A glutamate on a strand of the target, an ASCH domain-containing protein, lay where two heavy-chain loops of an antibody Fv converged. Other acidic side chains and small hydrophobic patches were spread across the site. Every structure and binding effect described here was computed by a predictive model rather than measured.

Target: MKRIGLKSAYFPLVANGQKRSTIRAGAKTDLVGPAMLVAGSQSIAIAISEVVVKPYAALTEDDARLDGFASLAELIAALESFYPYLGPADPVSILHFEPMEITR

Starting Fv: VH: EVQLVQSGAEVKKPGASVKVSCKASGFGFTSSYMHWVRQRPGQGLEWIGWIDDYSRETMFDPKFQGKARITVDASISTAYLELSRLRSDDTAVYYCSRRAGKYWGQGTLVTVSS VL: AVVMTQTPLSLPVTLGQPASISCKSSQSLLRSDGSTRLNWFQQRPGQSPKRLIYLVSFRSSGVPDRFSGSGSGTDFTLKISRVEAEDLGVYYCWQYSLDPGTFGQGTKLEIK

Predicted starting complex, target first:
């Protein structure tokens, strides 16, 4: 099972349903399947149901809200922190997921 | 929380074309695929094709190649299925679906009769 | 294209009893990345399909825990541990591991 790192601050957003995607630099073309989101000693089992690749500059407000951010500006600020050399034409991957622990 | 709302029923004559719409409500388009599925009366589900709503790349089942065309208008979060050269055996309910089947439209009945 | 074969095509059941539906593919659905993109849908009369199970074994949100999926390679199974009246309808497997995505023929679940 793939292990995917997640900043601890985002873990509650996954648990409460506000975050249903994670965005990674690069064209991550074959990530569909079961995975574990890991934040230190915390983890949650998820299923990545769909991966979509597009340029960094093509991210939208809707992408940001699904990712758990209030705005595109906030998403971009976070991505710049993680990927300081990511240019506007560089690919990003949007990993759509469903967390199994909160689907009761 | 995405809802898919499709256009209303259509009645067409053989040889005509039809264009069915599927509007994503809620968040709109969130960089995903839109699938189209057919169900003829009393029969099972048949996959038609998909479109990537960003790149506009499409993929079709071979039996719909040249018959079906899929497009999007991202400004109104809407995908379209166009069917040409309609025959009576194209009579079916047509569904849109998103997020690998997590969301489905309500279906659009297309009736083709002389 | 991958052919998905469901058995049985008609499944009469007694309420409260288990049910099992098989879906077999003409090719392995295991992708090089280790994923298997096989979903199960329920369709009640006059309604749109509803996803029950995705990626072989994951239950969609709001689906009762009496539904489970399993399998690998070419052989997949949907199980209902205790059939309830609301479970009546037609069940479809769908693969999208290989383009074009393909459905099974459907299995009609009906009360004896």
């Amino acid at each position: 099972m793939k292990r995917i790192g997640l900043k601890s601050a985002y873990f509650p957003l996954v648990a409460n349903g506000q975050k249903r995607s994670t965005i990674r630099a690069g064209a991550k073309t074959d990530l569909v399947g079961p995975a574990m989101l890991v934040a230190g000693s915390q983890s949650i089992a998820i299923a990545i149901s769909e991966v979509v690749v597009k340029p960094y500059a093509a991210l939208t407000e809707d992408d940001a809200r699904l990712d758990g951010f209030a705005s595109l500006a906030e998403l971009i600020a976070a991505l710049e922190s993680f990927y300081p050399y990511l240019g506007p034409a560089d690919p990003v991957s949007i990993l759509h997921f469903e967390p199994m622990e909160i689907t009761r | 929380e995405v809802q898919l709302v499709q256009s209303g029923a259509e009645v067409k004559k053989p040889g005509a074309s039809v264009k069915v719409s599927c509007k994503a409500s809620g968040f709109g388009f969130t960089s995903s695929y839109m699938h189209w599925v057919r169900q003829r009366p009393g029969q099972g589900l048949e996959w038609i094709g998909w479109i990537d709503d960003y790149s506009r790349e499409t993929m079709f089942d071979p039996k719909f190649q040249g018959k079906a065309r899929i497009t999007v208008d991202a400004s109104i979060s809407t995908a379209y299925l166009e069917l040409s050269r309609l025959r009576s055996d194209d009579t079916a309910v047509y569904y849109c679906s998103r997020r690998a089947g997590k969301y489905w439209g309500q279906g659009t009945l297309v009736t083709v009769s002389s | 294209a991958v052919v998905m074969t469901q058995t049985p095509l008609s499944l009469p059941v007694t309420l409260g009893q288990p049910a099992s539906i098989s879906c077999k593919s003409s090719q392995s659905l295991l992708r090089s990345d280790g994923s298997t993109r096989l979903n199960w849908f329920q369709q009640r009369p006059g309604q749109s399909p509803k996803r029950l199970i995705y990626l072989v074994s994951f239950r969609s949100s709001g689906v009762p825990d009496r539904f489970s999926g399993s399998g690998s390679g070419t052989d997949f199974t949907l199980k209902i541990s205790r059939v309830e009246a609301e479970d009546l309808g037609v069940y479809y497997c769908w693969q999208y591991s290989l383009d074009p995505g393909t459905f099974g023929q459907g299995t009609k679940l009906e009360i004896k």

HC and LC mark the antibody's heavy and light chains, and residues without a prefix belong to the target. Numbering is sequential along each chain.

## HC Lys102Thr

Predicted affinity decreased with HC Lys102Thr relative to the starting design. The lysine, in CDR-H3, had rested against Glu98, and threonine formed a hydrogen bond to the same residue. That bond apparently did not make up for removing a long, positive side chain beside an acid.

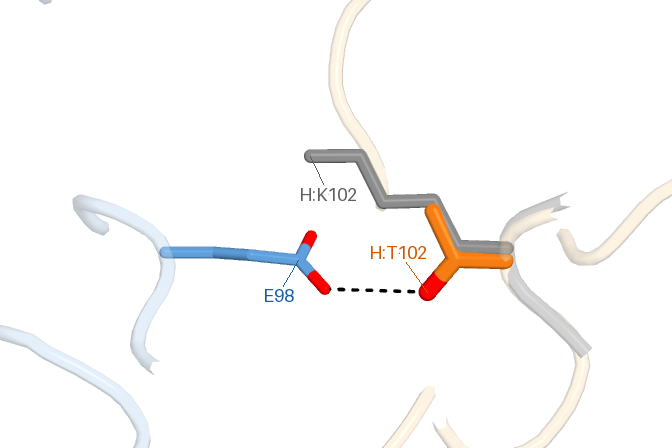
HC Lys102Thr with Glu98, showing the old side chain in gray, the new one in orange and the target in blue. In every panel, a dashed line is a polar contact in that particular model; the text follows the consensus of the predictions, so the two can differ.

## HC Ser32Ala

HC Ser32Ala made predicted binding much weaker. This CDR-H1 serine had hydrogen-bonded to Glu50, whereas alanine only grazed Glu50 and Val52. Next door, HC Tyr33 gained a backbone hydrogen bond to Glu50 but lost its packing against Val52. The serine's small, polar side chain seemed hard to replace.

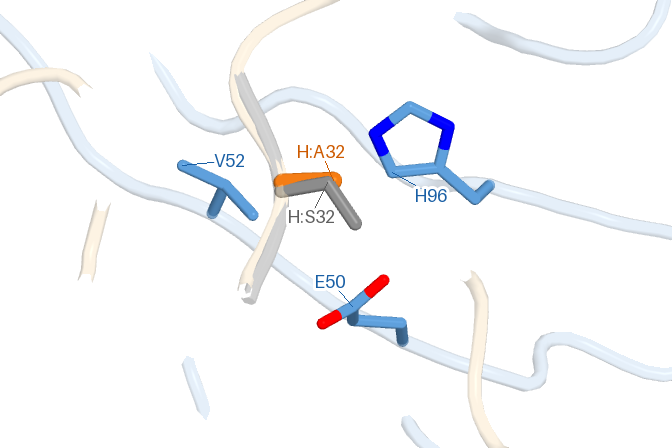
HC Ser32Ala with Glu50, Val52 and His96.

## LC Arg37Ile

Computed binding went down with LC Arg37Ile. Both the old and new side chains at this CDR-L1 position lay against Val32, but nearby LC Ser35 lost its own contact with that valine. Matching a hydrophobic target residue with a hydrophobic partner was evidently not enough.

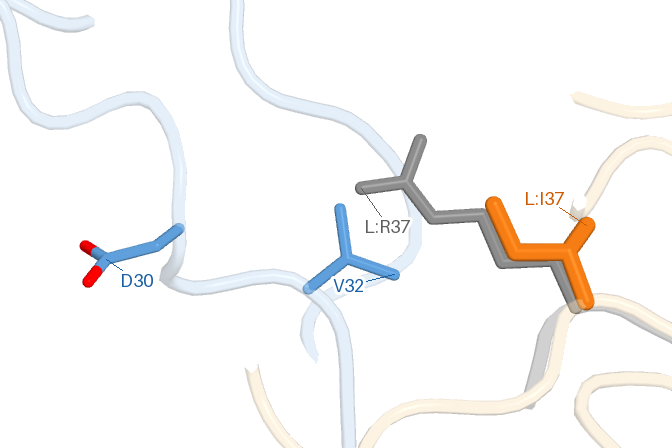
LC Arg37Ile with Asp30 and Val32.

## HC Tyr33Asn

HC Tyr33Asn left predicted affinity about the same and was not kept. The CDR-H1 tyrosine had leaned on Glu50 and Val52. Asparagine instead made a backbone hydrogen bond to Glu50, while HC Phe27 picked up a contact with Leu66. These gains may have offset the loss of the ring.

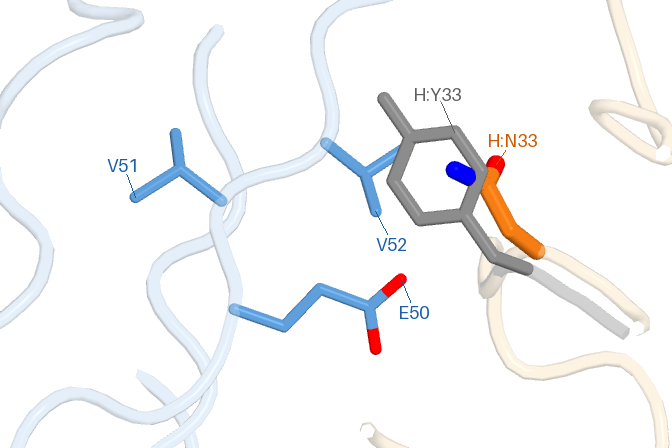
HC Tyr33Asn with Glu50, Val51 and Val52.

## HC Arg99Gly

HC Arg99Gly was predicted to destabilize the complex. From CDR-H3, the arginine had formed a salt bridge with Glu50 and packed against His96. Glycine, with no side chain, made no lasting contact with the target. Losing both charge pairing and packing was the likely cost.

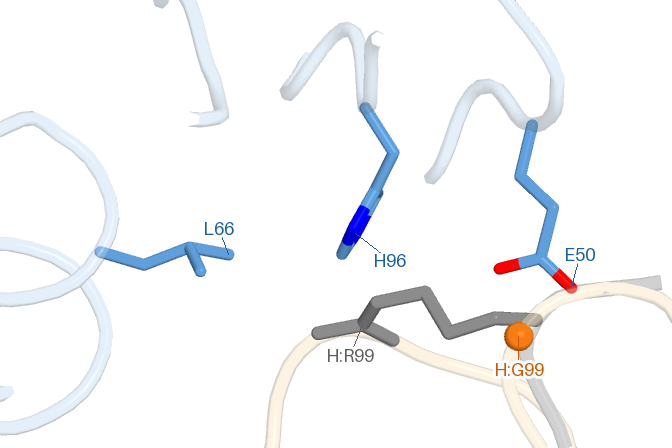
HC Arg99Gly with Glu50, Leu66 and His96.

## HC Ser32Glu

Predicted affinity decreased sharply with HC Ser32Glu. The mutant could not be placed reliably on the target, so its contacts were uncertain. Since the serine had hydrogen-bonded to Glu50, a longer, negative side chain plausibly brought crowding and repulsion between acids.

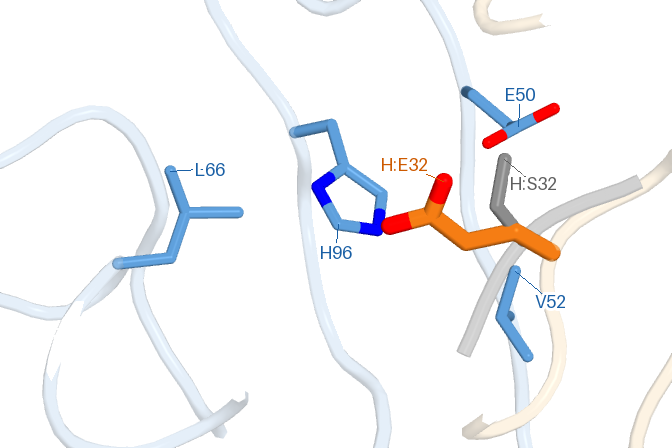
HC Ser32Glu laid onto the earlier design's pose, with Glu50, Val52, Leu66 and His96.

## LC Asp33Asn

With LC Asp33Asn, predicted binding was stronger. The CDR-L1 aspartate had sat against Asp30, putting like charges close together. Asparagine kept that packing and hydrogen-bonded to the backbone of Asp30 and Val32, although LC Ser35 no longer packed against Val32. The neutral amide probably helped by relieving repulsion and supplying a hydrogen-bond donor in nearly the same shape. This mutant became the best design so far.

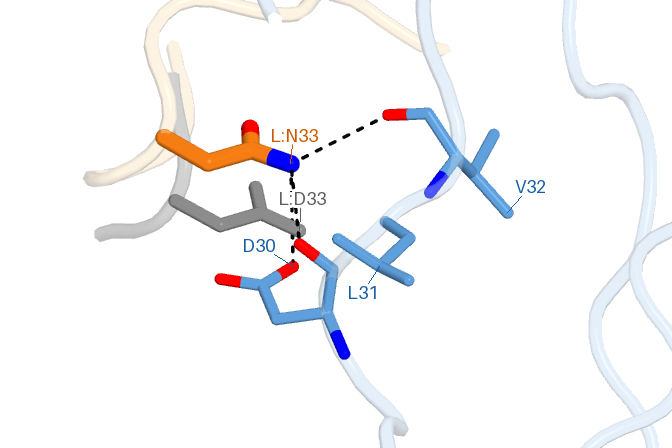
LC Asp33Asn with Asp30, Leu31 and Val32.

## LC Phe58Ile

Computed binding went up when LC Phe58Ile was added. In the best design so far, this CDR-L2 phenylalanine had touched Pro34 and Met100, while isoleucine retained only Met100. A smaller, branched side chain may have suited the patch, but the contacts alone did not explain the gain. The mutation was carried forward with LC Asp33Asn as the new basis for comparison.

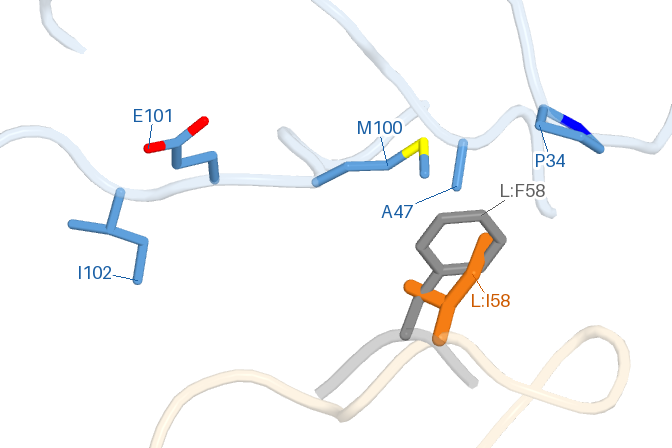
LC Phe58Ile with Pro34, Ala47, Met100, Glu101 and Ile102.

## HC Ser31Arg

HC Ser31Arg was expected to reduce affinity greatly. The CDR-H1 serine had nestled against Val52 and Lys54, with hydrogen bonds to Lys54 and Asp63 and a backbone hydrogen bond to His96. No trustworthy binding arrangement emerged with arginine, which was probably too large for this closely surrounded spot.

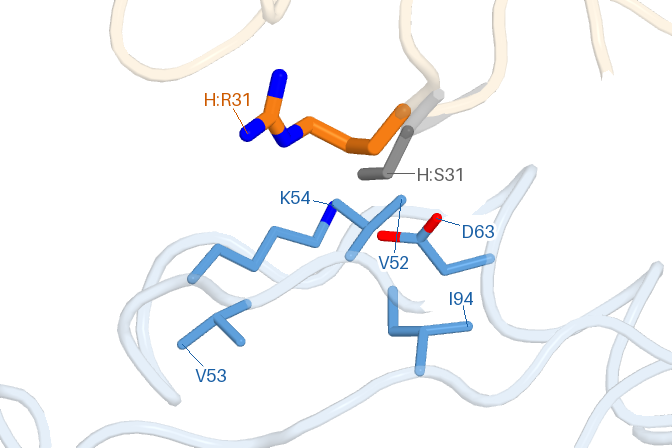
HC Ser31Arg with Val52, Val53, Lys54, Asp63 and Ile94.

## LC Arg37Lys

Predicted binding was weaker with LC Arg37Lys than in the best design so far. Lysine preserved both the positive charge and the contact with Val32, leaving no clear explanation in the contacts. Together with the isoleucine result, this suggested a preference for arginine's reach or its flat guanidinium group.

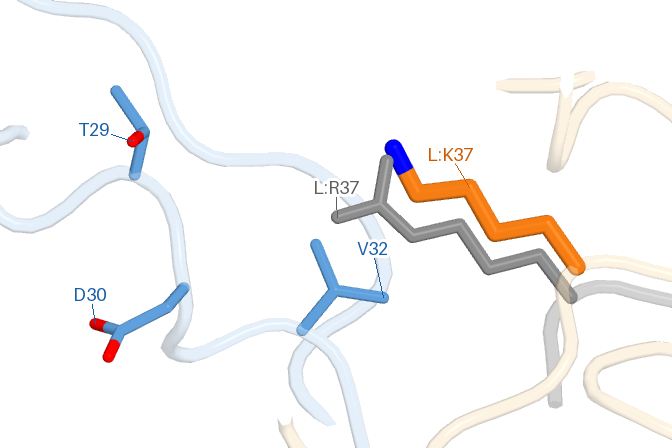
LC Arg37Lys with Thr29, Asp30 and Val32.

## HC Gly28Arg

HC Gly28Arg decreased predicted affinity. The CDR-H1 glycine had only brushed Asp62 and Arg65, and arginine added packing against Leu66. That contact may have been outweighed by reduced backbone freedom in the loop, or by a positive charge in the neighborhood of Arg65.

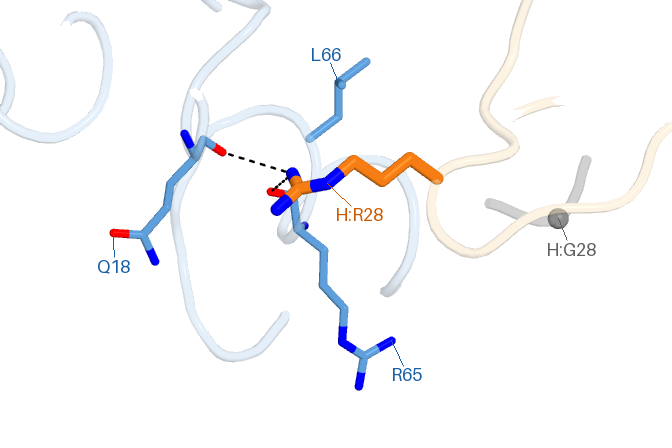
HC Gly28Arg with Gln18, Arg65 and Leu66, the old binder laid onto the new pose.

## HC Ser31Lys

Computed binding went down steeply with HC Ser31Lys. As with arginine, the mutant's position on the target was too uncertain to assign contacts. Although lysine could in principle pair with Asp63, both results suggested that a long, positive side chain fitted poorly where serine had bonded to Lys54 and Asp63.

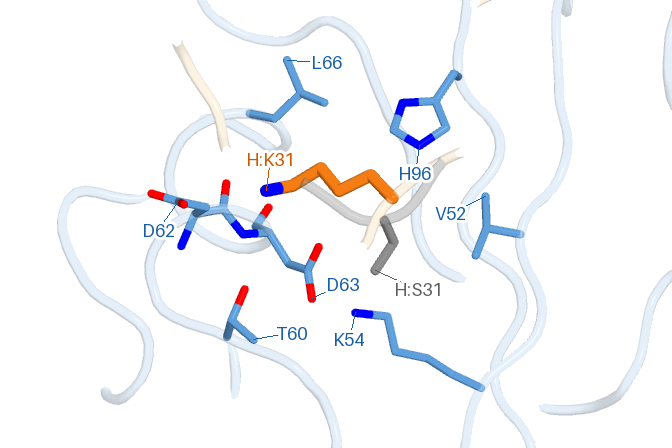
HC Ser31Lys with target residues including Val52, Lys54, Asp63 and His96.

## HC Phe27Gln

HC Phe27Gln was expected to reduce affinity. In the best design so far, this CDR-H1 phenylalanine had made a backbone hydrogen bond to Arg65. Glutamine lost that bond and made only glancing contact with Arg20 and Asp62. The ring may have helped to hold the loop's backbone in position.

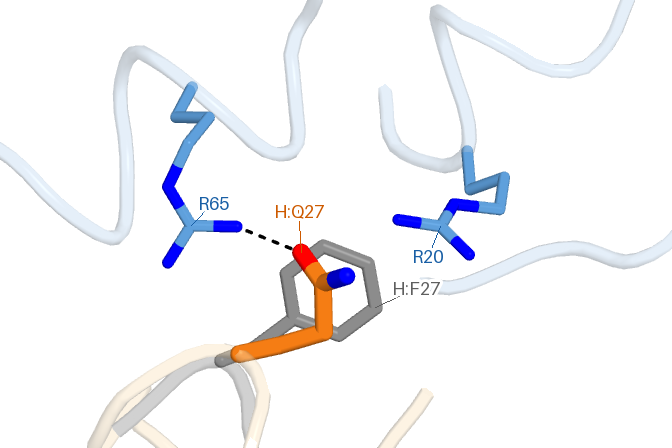
HC Phe27Gln with Arg20 and Arg65.

## HC Arg99Asn

Predicted binding was far weaker with HC Arg99Asn. Arginine had formed a salt bridge with Glu50 and had both hydrogen-bonded to His96 and packed against it. Asparagine offered only a hydrogen bond to Glu50. Like the glycine mutant, it pointed to a need for charge and reach here.

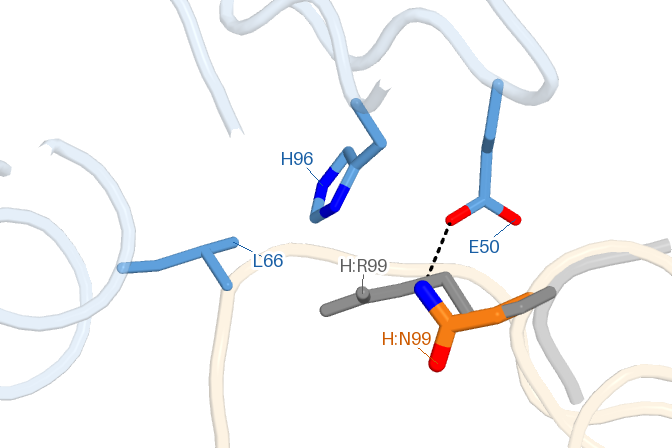
HC Arg99Asn with Glu50, Leu66 and His96.

## LC Leu55Trp

LC Leu55Trp was predicted to destabilize the complex severely. The CDR-L2 leucine had lain against Gly33, and the tryptophan mutant yielded no dependable model of the interface. Packing against glycine means approaching the target's backbone closely, so there was probably little room for an indole ring.

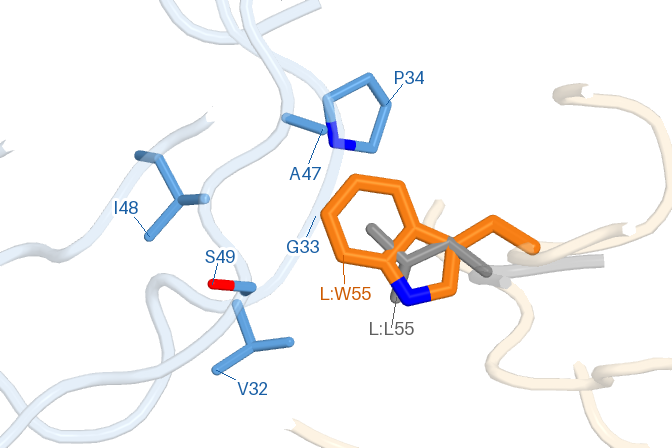
LC Leu55Trp with Val32, Gly33, Pro34, Ala47, Ile48 and Ser49.

## What the predictions favored

The best design overall carried LC Asp33Asn + LC Phe58Ile. Its predicted binding was much stronger than that of the starting Fv, and its interface was modelled with confidence.

Final Fv: VH: EVQLVQSGAEVKKPGASVKVSCKASGFGFTSSYMHWVRQRPGQGLEWIGWIDDYSRETMFDPKFQGKARITVDASISTAYLELSRLRSDDTAVYYCSRRAGKYWGQGTLVTVSS VL: AVVMTQTPLSLPVTLGQPASISCKSSQSLLRSNGSTRLNWFQQRPGQSPKRLIYLVSIRSSGVPDRFSGSGSGTDFTLKISRVEAEDLGVYYCWQYSLDPGTFGQGTKLEIK

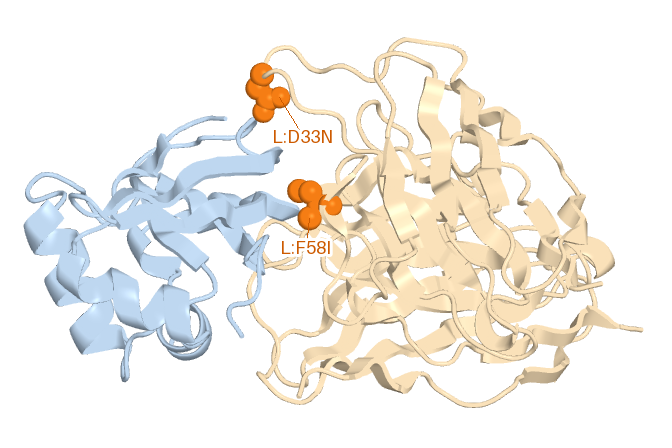
The final complex, with the target in pale blue, the binder in pale orange and the side chains of LC Asp33Asn + LC Phe58Ile as orange spheres.

On the heavy chain, the predictions favored a closely fitted polar core. HC Ser31 supplied a small hydrogen-bonding partner for Lys54 and Asp63, while HC Ser32 and the long, positive HC Arg99 shared Glu50. Positive charge also suited Glu98, which formed salt bridges with HC Lys102 and LC Arg51, though the latter was never mutated. HC Phe27 and HC Gly28 were preferred over the replacements tried, whereas HC Tyr33 tolerated asparagine.

On the light chain, they favored a neutral amide at LC 33 facing the backbone of Asp30 and Val32, and arginine at LC 37 against Val32. Medium-sized aliphatic side chains did best at LC 55 and LC 58, against Gly33 and Met100 respectively.

The predictions argued against placing acids beside Asp30 or Glu50, removing the hydroxyl at HC 32 or the charges at HC 99 and HC 102, and putting long, positive side chains at HC 31 or a bulky ring at LC 55.